# Design review of a minibinder against a tetratricopeptide repeat protein

The target was a tetratricopeptide repeat protein from unclassified Candidatus Omnitrophota.

Target sequence, possibly a single domain: MKVRKTIFIIILTFAMEYSAFATDMTKIYKKAESDAKGGHADFAFMGYRKVLSANPKESYKQQALFAVAEYYYKMSDHKNSAKYFKEYLKVSKDENGRLFAFVYLMKLAKIEKNESLIVDLESEIKLVKRNSFIFDNTKEYSFESPLNRNHRAVYYIDKIEFYVEKENIASIFF

Starting binder sequence: MTIKQVLARLLADPDEPEEAKRRVREAGGDPDVIAALLRARFEAMIRSYEKSPSADPEQLAQLREMKARV

Predicted complex (target, then binder):
């Protein structure tokens, strides 16, 4: 009986600690979302970084990776920005998020003057929404990033234009 | 490295006090000037965040400690 009571106490203690840890990561993640919506990208970035260090569930990981990559891009840390956008592409199933991750990687490749990578990334971008554009005549796609910045892709007959908060950030010609 | 790049790296690892001093030195130029520019950016972040209804006193304290370290 003492061994069974001891095992039960150990299991209950572990379950309580696990539940508290999981709740803390959820609170940190939700706080980062709130900070981003409040226009405090720096604090959101710190929160998303902490979430990533804690082996987060897939949905949190996907969002945190884009936010961290976008923040590094904004701060001109191009190496880290590219790293986290590549990691985002490995896990994300959000087609609009994936489209903008490719756009950011293309812009980073242009800064690096890596011509073959630019060509490859432009090809990927042209394919991401190809069926919806061709068959459904959908001309515009929106993505609200985890840093609370509006991203839009606008499809024309001869080009795609990409916007963040009304600023044109890239154009790709067919 | 630019001040923005140094700031991003400091914010990425906020609990690393020796990292702050090393990042300031890695920026190049006069360490006292770099530290002053970083402190100004931390102060601006703190003043903006203090006004937020969602501001976390613990994060404010953390950022003030980071400012003091540079």
């Amino acid at each position: 009986m003492k061994v069974r009571k001891t095992i039960f106490i150990i299991i209950l203690t572990f379950a309580m600690e696990y539940s508290a840890f999981a709740t803390d990561m959820t609170k940190i993640y939700k706080k980062a979302e709130s900070d981003a919506k409040g226009g405090h990208a720096d604090f959101a970035f710190m929160g998303y970084r902490k979430v990533l260090s804690a082996n987060p569930k897939e949905s949190y990981k996907q969002q945190a990776l884009f936010a961290v990559a976008e923040y590094y891009y904004k701060m001109s840390d191009h190496k880290n920005s590219a790293k986290y956008f590549k990691e985002y592409l490995k896990v994300s199933k959000d087609e609009n998020g994936r489209l903008f991750a490719f756009v950011y990687l293309m812009k980073l490749a242009k800064i690096e003057k890596n011509e073959s990578l630019i060509v490859d990334l432009e090809s990927e971008i042209k394919l991401v929404k190809r069926n919806s554009f061709i068959f459904d005549n959908t001309k515009e796609y929106s993505f609200e990033s985890p840093l609370n910045r509006n991203h839009r892709a606008v499809y024309y007959i001869d080009k795609i234009e990409f916007y963040v908060e009304k600023e044109n950030i890239a154009s790709i010609f067919f | 490295m630019t001040i923005k790049q140094v700031l991003a790296r400091l914010l990425a690892d906020p609990d690393e006090p020796e990292e702050a001093k090393r990042r300031v030195r890695e920026a190049g130029g006069d360490p006292d000037v770099i530290a002053a520019l970083l402190r100004a950016r931390f102060e601006a972040m703190i003043r903006s965040y203090e006004k937020s209804p969602s501001a976390d006193p613990e994060q404010l304290a953390q950022l003030r400690e980071m400012k003091a370290r540079v």

Nothing was measured in the lab: every structure and outcome was a computed prediction.

1. L to K at position 7, with Y to F at position 49, was expected to weaken binding greatly. In the starting design, the first template, binder L7 lay against target M75, while binder Y49 hydrogen-bonded to target K31 and D35 and packed against D35, H40 and F43. The mutant could not be placed reliably on the target. A charge at a nonpolar contact, the missing tyrosine hydroxyl, or both could have been responsible.

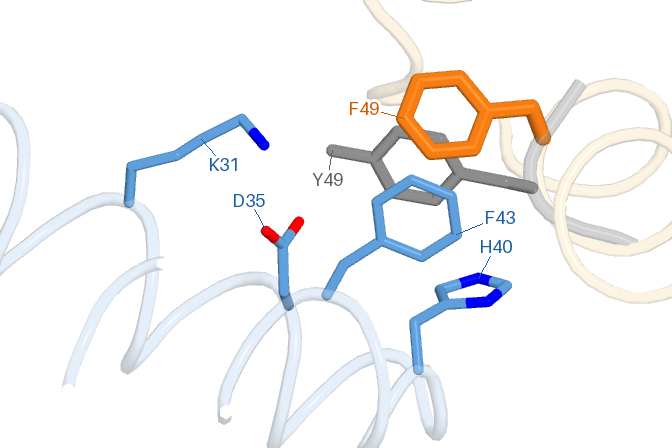
Y to F at position 49, overlaid on the template's pose, with the old side chain gray, the new one orange and target K31, D35, H40 and F43 blue. Only one of the repeated predictions is pictured each time, with dashes for its possible hydrogen bonds; the description keeps to bonds found in a majority of the models.

2. The binding prediction for L to F at position 11, with P to D at position 31, was a large loss. Binder L11, in helix 1, had nestled against target D42, F45 and M46, whereas binder P31 had no lasting contact. No dependable binding arrangement emerged. The ring may have been too bulky, though an effect of the aspartate on helix 3 could not be excluded.

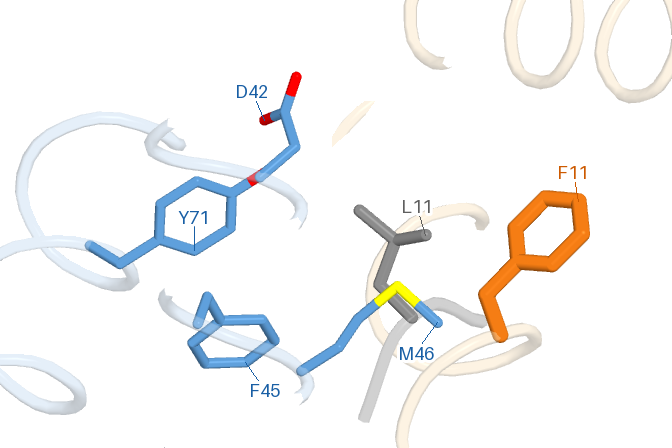
L to F at position 11, overlaid on the template's pose beside target D42, F45, M46 and Y71.

3. The mutant with A to R at position 44 and L to V at position 63 was predicted to bind more tightly than the template. Position 44 made no consistent contact before or after. In helix 4, the smaller valine kept leucine's contacts with target F43 and M46, and binder Q59 gained a hydrogen bond to the backbone of target F43. Valine may have let the helix settle closer, but neither mutation was tested alone. This mutant became the template.

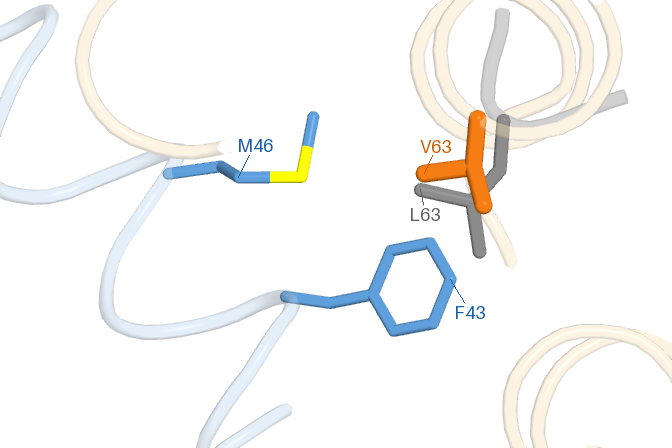
L to V at position 63, beside target F43 and M46.

4. A to R at position 40, with S to N at position 54, strengthened predicted binding. Neither residue at position 40 engaged the target steadily. Binder N54, in a loop, kept serine's backbone hydrogen bond to target K31 and added one to S34, while binder Q62 came to rest on target M46. The amide's longer reach plausibly helped, although its share of the gain was unknown. Both mutations were carried forward.

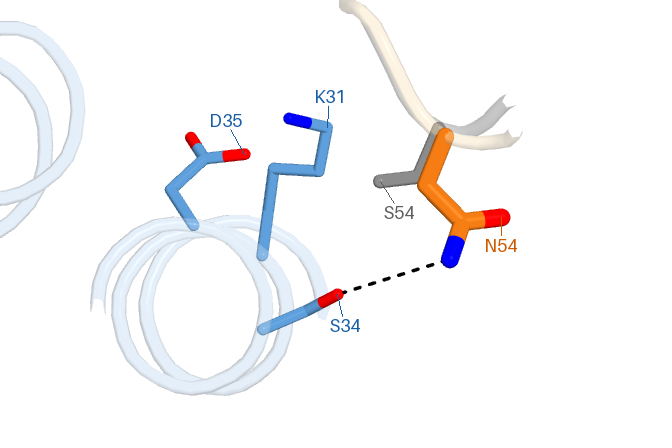
S to N at position 54, beside target K31, S34 and D35.

5. The mutant with L to Y at position 7 and M to H at position 45 was modelled to bind far worse. Binder L7 had touched target M75, and binder M45, in helix 3, had lain across target D42 and F43. The new complex was too uncertain to interpret. Rigid, more polar rings may have fitted poorly where flexible nonpolar chains had sat.

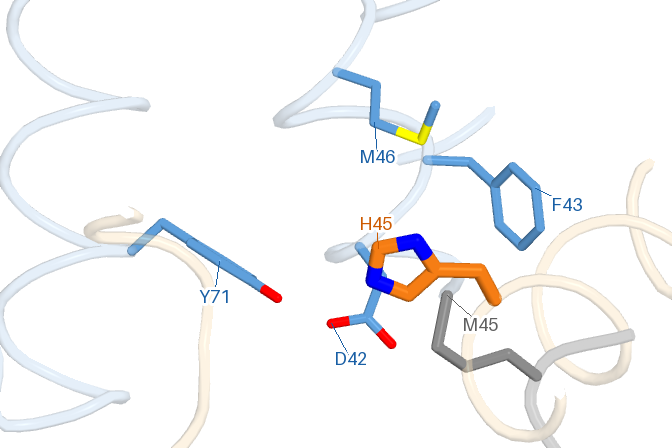
M to H at position 45, overlaid on the template's pose beside target D42, F43, M46 and Y71.

6. With I to E at position 3 installed, the design was predicted to be a superior binder. Neither side chain at this helix 1 position held a target contact, so the contacts did not explain the gain. Glutamate may have suited solvent exposure or the helix's N-terminal end, where negative charge is generally favorable. The mutation joined the template.

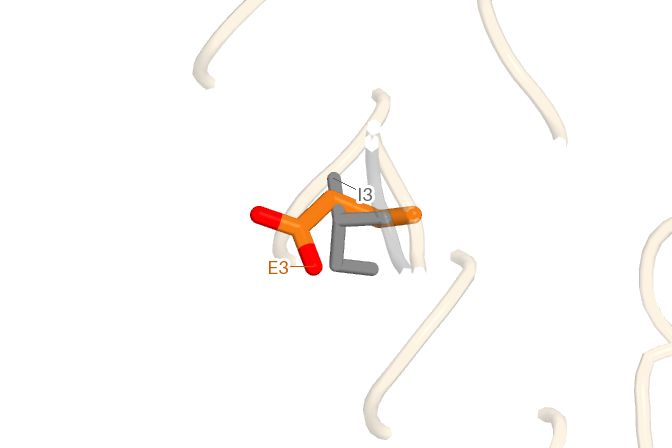
I to E at position 3, with no target residue near enough to be drawn.

7. K to N at position 4, with A to L at position 12, was expected to weaken binding sharply. Binder N4 still touched target M75 but lacked lysine's hydrogen bond to the target K74 backbone. Binder L12 kept alanine's contacts with target F45 and R49 and also reached Y72, and binder R41 gained a salt bridge to target D42. However, binder L7 left target M75, binder L11 left target D42, and binder D13 lost its salt bridge to target R49. Either mutation could have unseated helix 1.

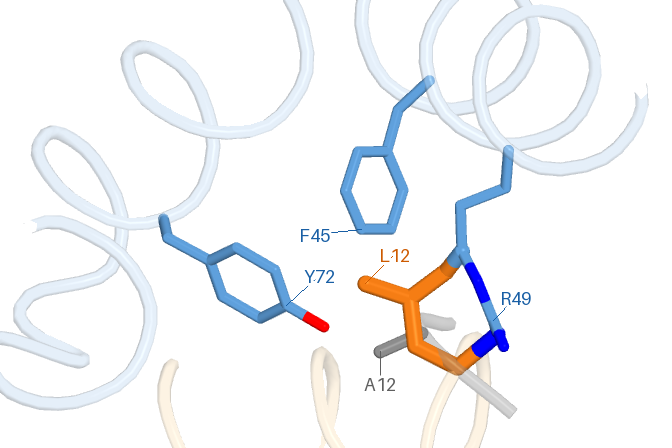
A to L at position 12, beside target F45, R49 and Y72, with the template overlaid on the mutant's pose.

8. The computed binding call for M to Y at position 45, with Y to Q at position 49, was a large loss. Binder Y45 gave up methionine's contact with target D42 and took over much of binder Y49's role at target D35, H40 and F43. Binder Q49 kept only the hydrogen bond to target K31. The binder shifted, bringing its R41 and F42 onto target D42 and F43, but its N54 and Q59 lost their hydrogen bonds to the target. Moving the tyrosine one helical turn apparently pulled the neighboring contacts out of register.

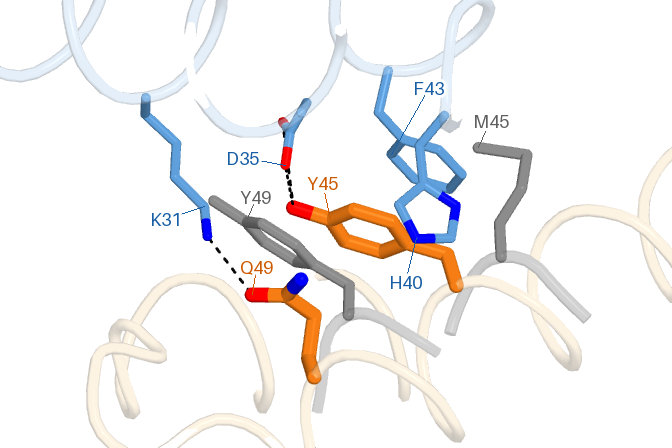
M to Y at position 45 and Y to Q at position 49, beside target K31, D35, H40 and F43, with the template overlaid on the mutant's pose.

9. The mutant with K to D at position 4 and L to F at position 11 was predicted to bind far less tightly than the template. Binder D4 stayed on target M75 without the bond to the target K74 backbone, and binder F11 met the same partners as leucine. Nearby, binder A12 no longer packed against target R49, binder D13 lost its salt bridge to that arginine, and binder P14 left target M46. As in mutant 2, crowding by phenylalanine was plausible but not isolated.

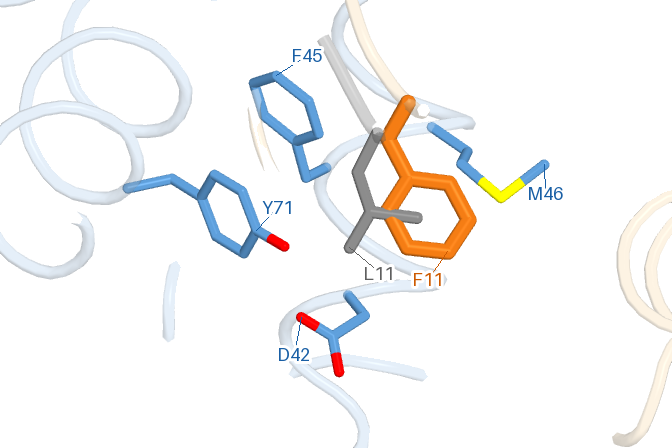
L to F at position 11, beside target D42, F45, M46 and Y71, with the template overlaid on the mutant's pose.

10. P to V at position 14, with N to D at position 54, left predicted binding about as it was. Valine took over proline's contact with target M46. Binder D54 kept the hydrogen bonds to target K31 and S34 and added a salt bridge to K31, but sat near the like charge of target D35. Binder Y49 and Q59 lost their hydrogen bonds to target K31 and F43, respectively. Gains and losses may have cancelled, and the template stood.

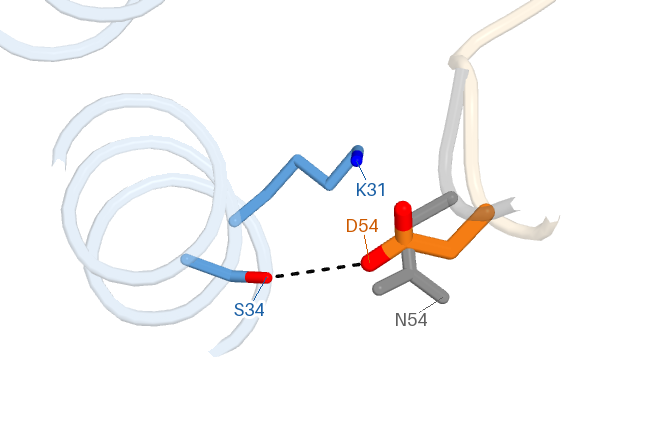
N to D at position 54, beside target K31 and S34.

11. The mutant with D to S at position 32 and S to V at position 48 was modelled to bind much worse. Binder D32 had no persistent contact and binder S48 only grazed target H40, yet the mutant had no reliable placement. The contacts offered little explanation, though either mutation might have disturbed helix 3.

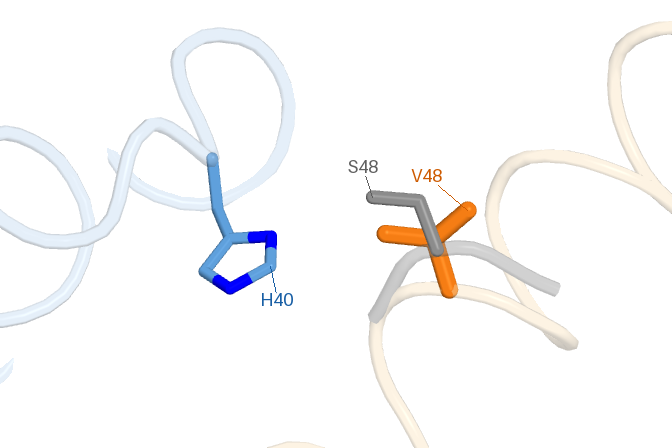
S to V at position 48, beside target H40.

12. With M to Y at position 45 and S to Q at position 52 installed, the design was predicted to be a far inferior binder. Binder M45 had rested on target D42 and F43, while the binder's loop residue S52 only brushed target H40. The mutant's position on the target was uncertain. Because mutant 8 shared the tyrosine, it was the likelier cause, though it was never tested alone.

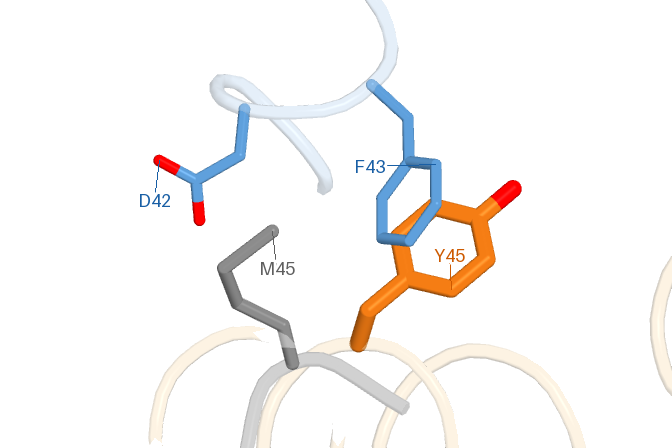
M to Y at position 45, overlaid on the template's pose beside target D42 and F43.

13. S to P at position 48 was expected to leave binding essentially unchanged. Proline skimmed target H40 as serine had, and binder Q59 lost its hydrogen bond to the target F43 backbone, suggesting that this bond was dispensable. Proline often disrupts helices but appeared tolerated this late in helix 3. It was not adopted.

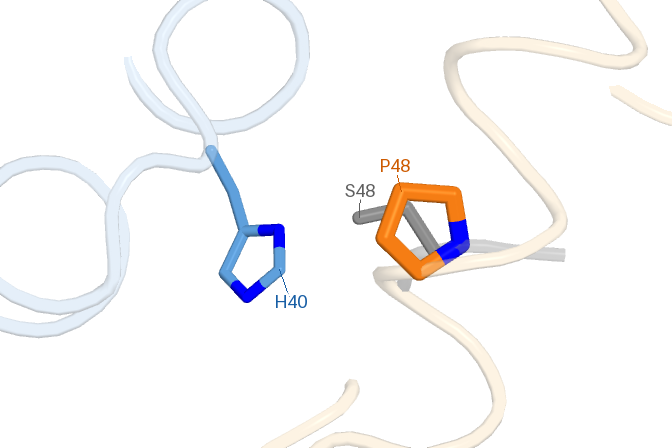
S to P at position 48, beside target H40.

14. The binding prediction for A to W at position 55 was no real change. Both residues made only glancing contact with target K31, so this loop position probably left the large ring mostly in solvent. The template kept its alanine.

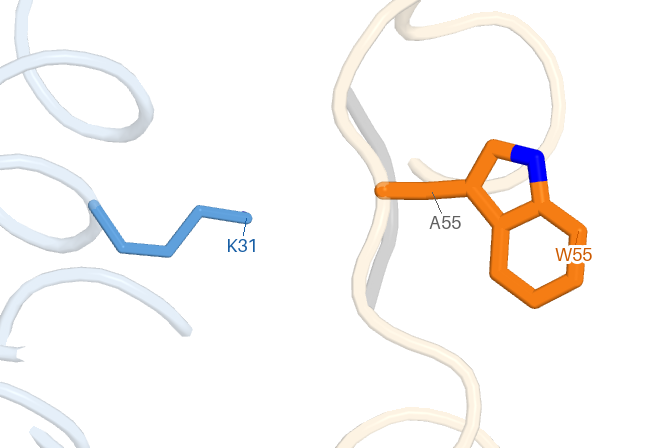
A to W at position 55, beside target K31.

15. The mutant with A to E at position 12 was predicted to bind much less tightly than the template. Glutamate still lay against target F45 and R49, and added a salt bridge to R49 and a hydrogen bond to target Y72. However, alanine's backbone hydrogen bond to target R49 disappeared, as did binder D13's salt bridge to it and binder L7's contact with target M75. Mutant 7 had also lost the latter contacts, suggesting that extra bulk here, charged or not, displaced helix 1.

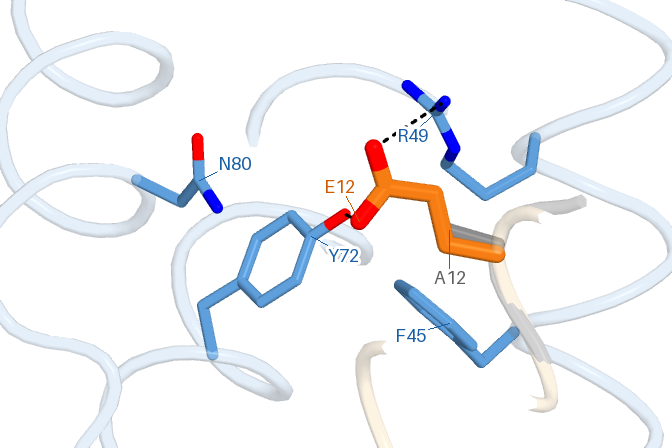
A to E at position 12, beside target F45, R49, Y72 and N80.

16. Q to I at position 5 left modelled binding roughly the same. Isoleucine gave up glutamine's hydrogen bond to the target S76 backbone, but stayed against S76 and also touched target D77. Added packing may have offset the lost bond. The template was unchanged.

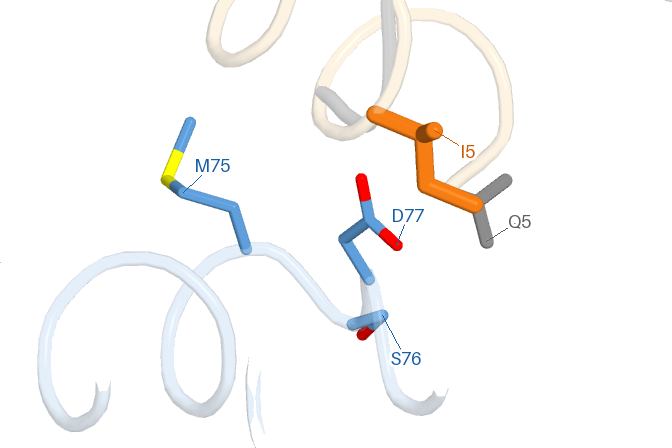
Q to I at position 5, beside target M75, S76 and D77.

The best design was mutant 6, predicted to bind far better than the start. It carried I to E at position 3, A to R at positions 40 and 44, S to N at position 54 and L to V at position 63.

Final binder sequence: MTEKQVLARLLADPDEPEEAKRRVREAGGDPDVIAALLRRRFERMIRSYEKSPNADPEQLAQVREMKARV

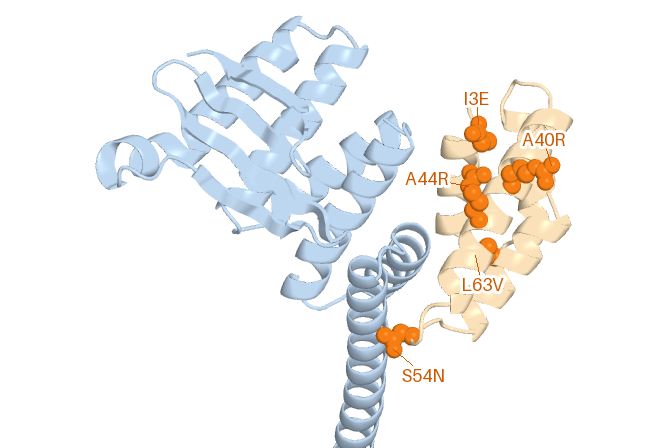
The whole final complex, with the target pale blue, the binder pale orange and side chains that differ from the start as orange spheres.

Along helix 1, the predictions favored compact nonpolar side chains: binder L7 and A8 against target M75, binder L11 against target D42, F45 and M46, and a small binder A12 against target F45 and R49. Polar contacts flanked these, with binder K4 bonded to the target K74 backbone and binder R9 and D13 paired with target D77 and R49. Binder positions 5 and 14 appeared to tolerate branched nonpolar replacements.

Around target F43, the predictions favored the binder's flexible M45, aromatic Y49 and small nonpolar V63, with Q59 alongside. Binder Y49 also supplied hydrogen bonds to target K31 and D35, and a short polar side chain at binder position 54 reached target S34. Charged residues off the interface, at binder positions 3, 40 and 44, accompanied the gains, though only E3 was tested alone.

The clearest thing to avoid was a larger residue at binder position 12, even one that added contacts. On the evidence of paired mutations only, the predictions also disfavored rings at binder positions 11 and 45, the tested replacements of binder K4, L7 and Y49, and serine at position 32 combined with valine at 48.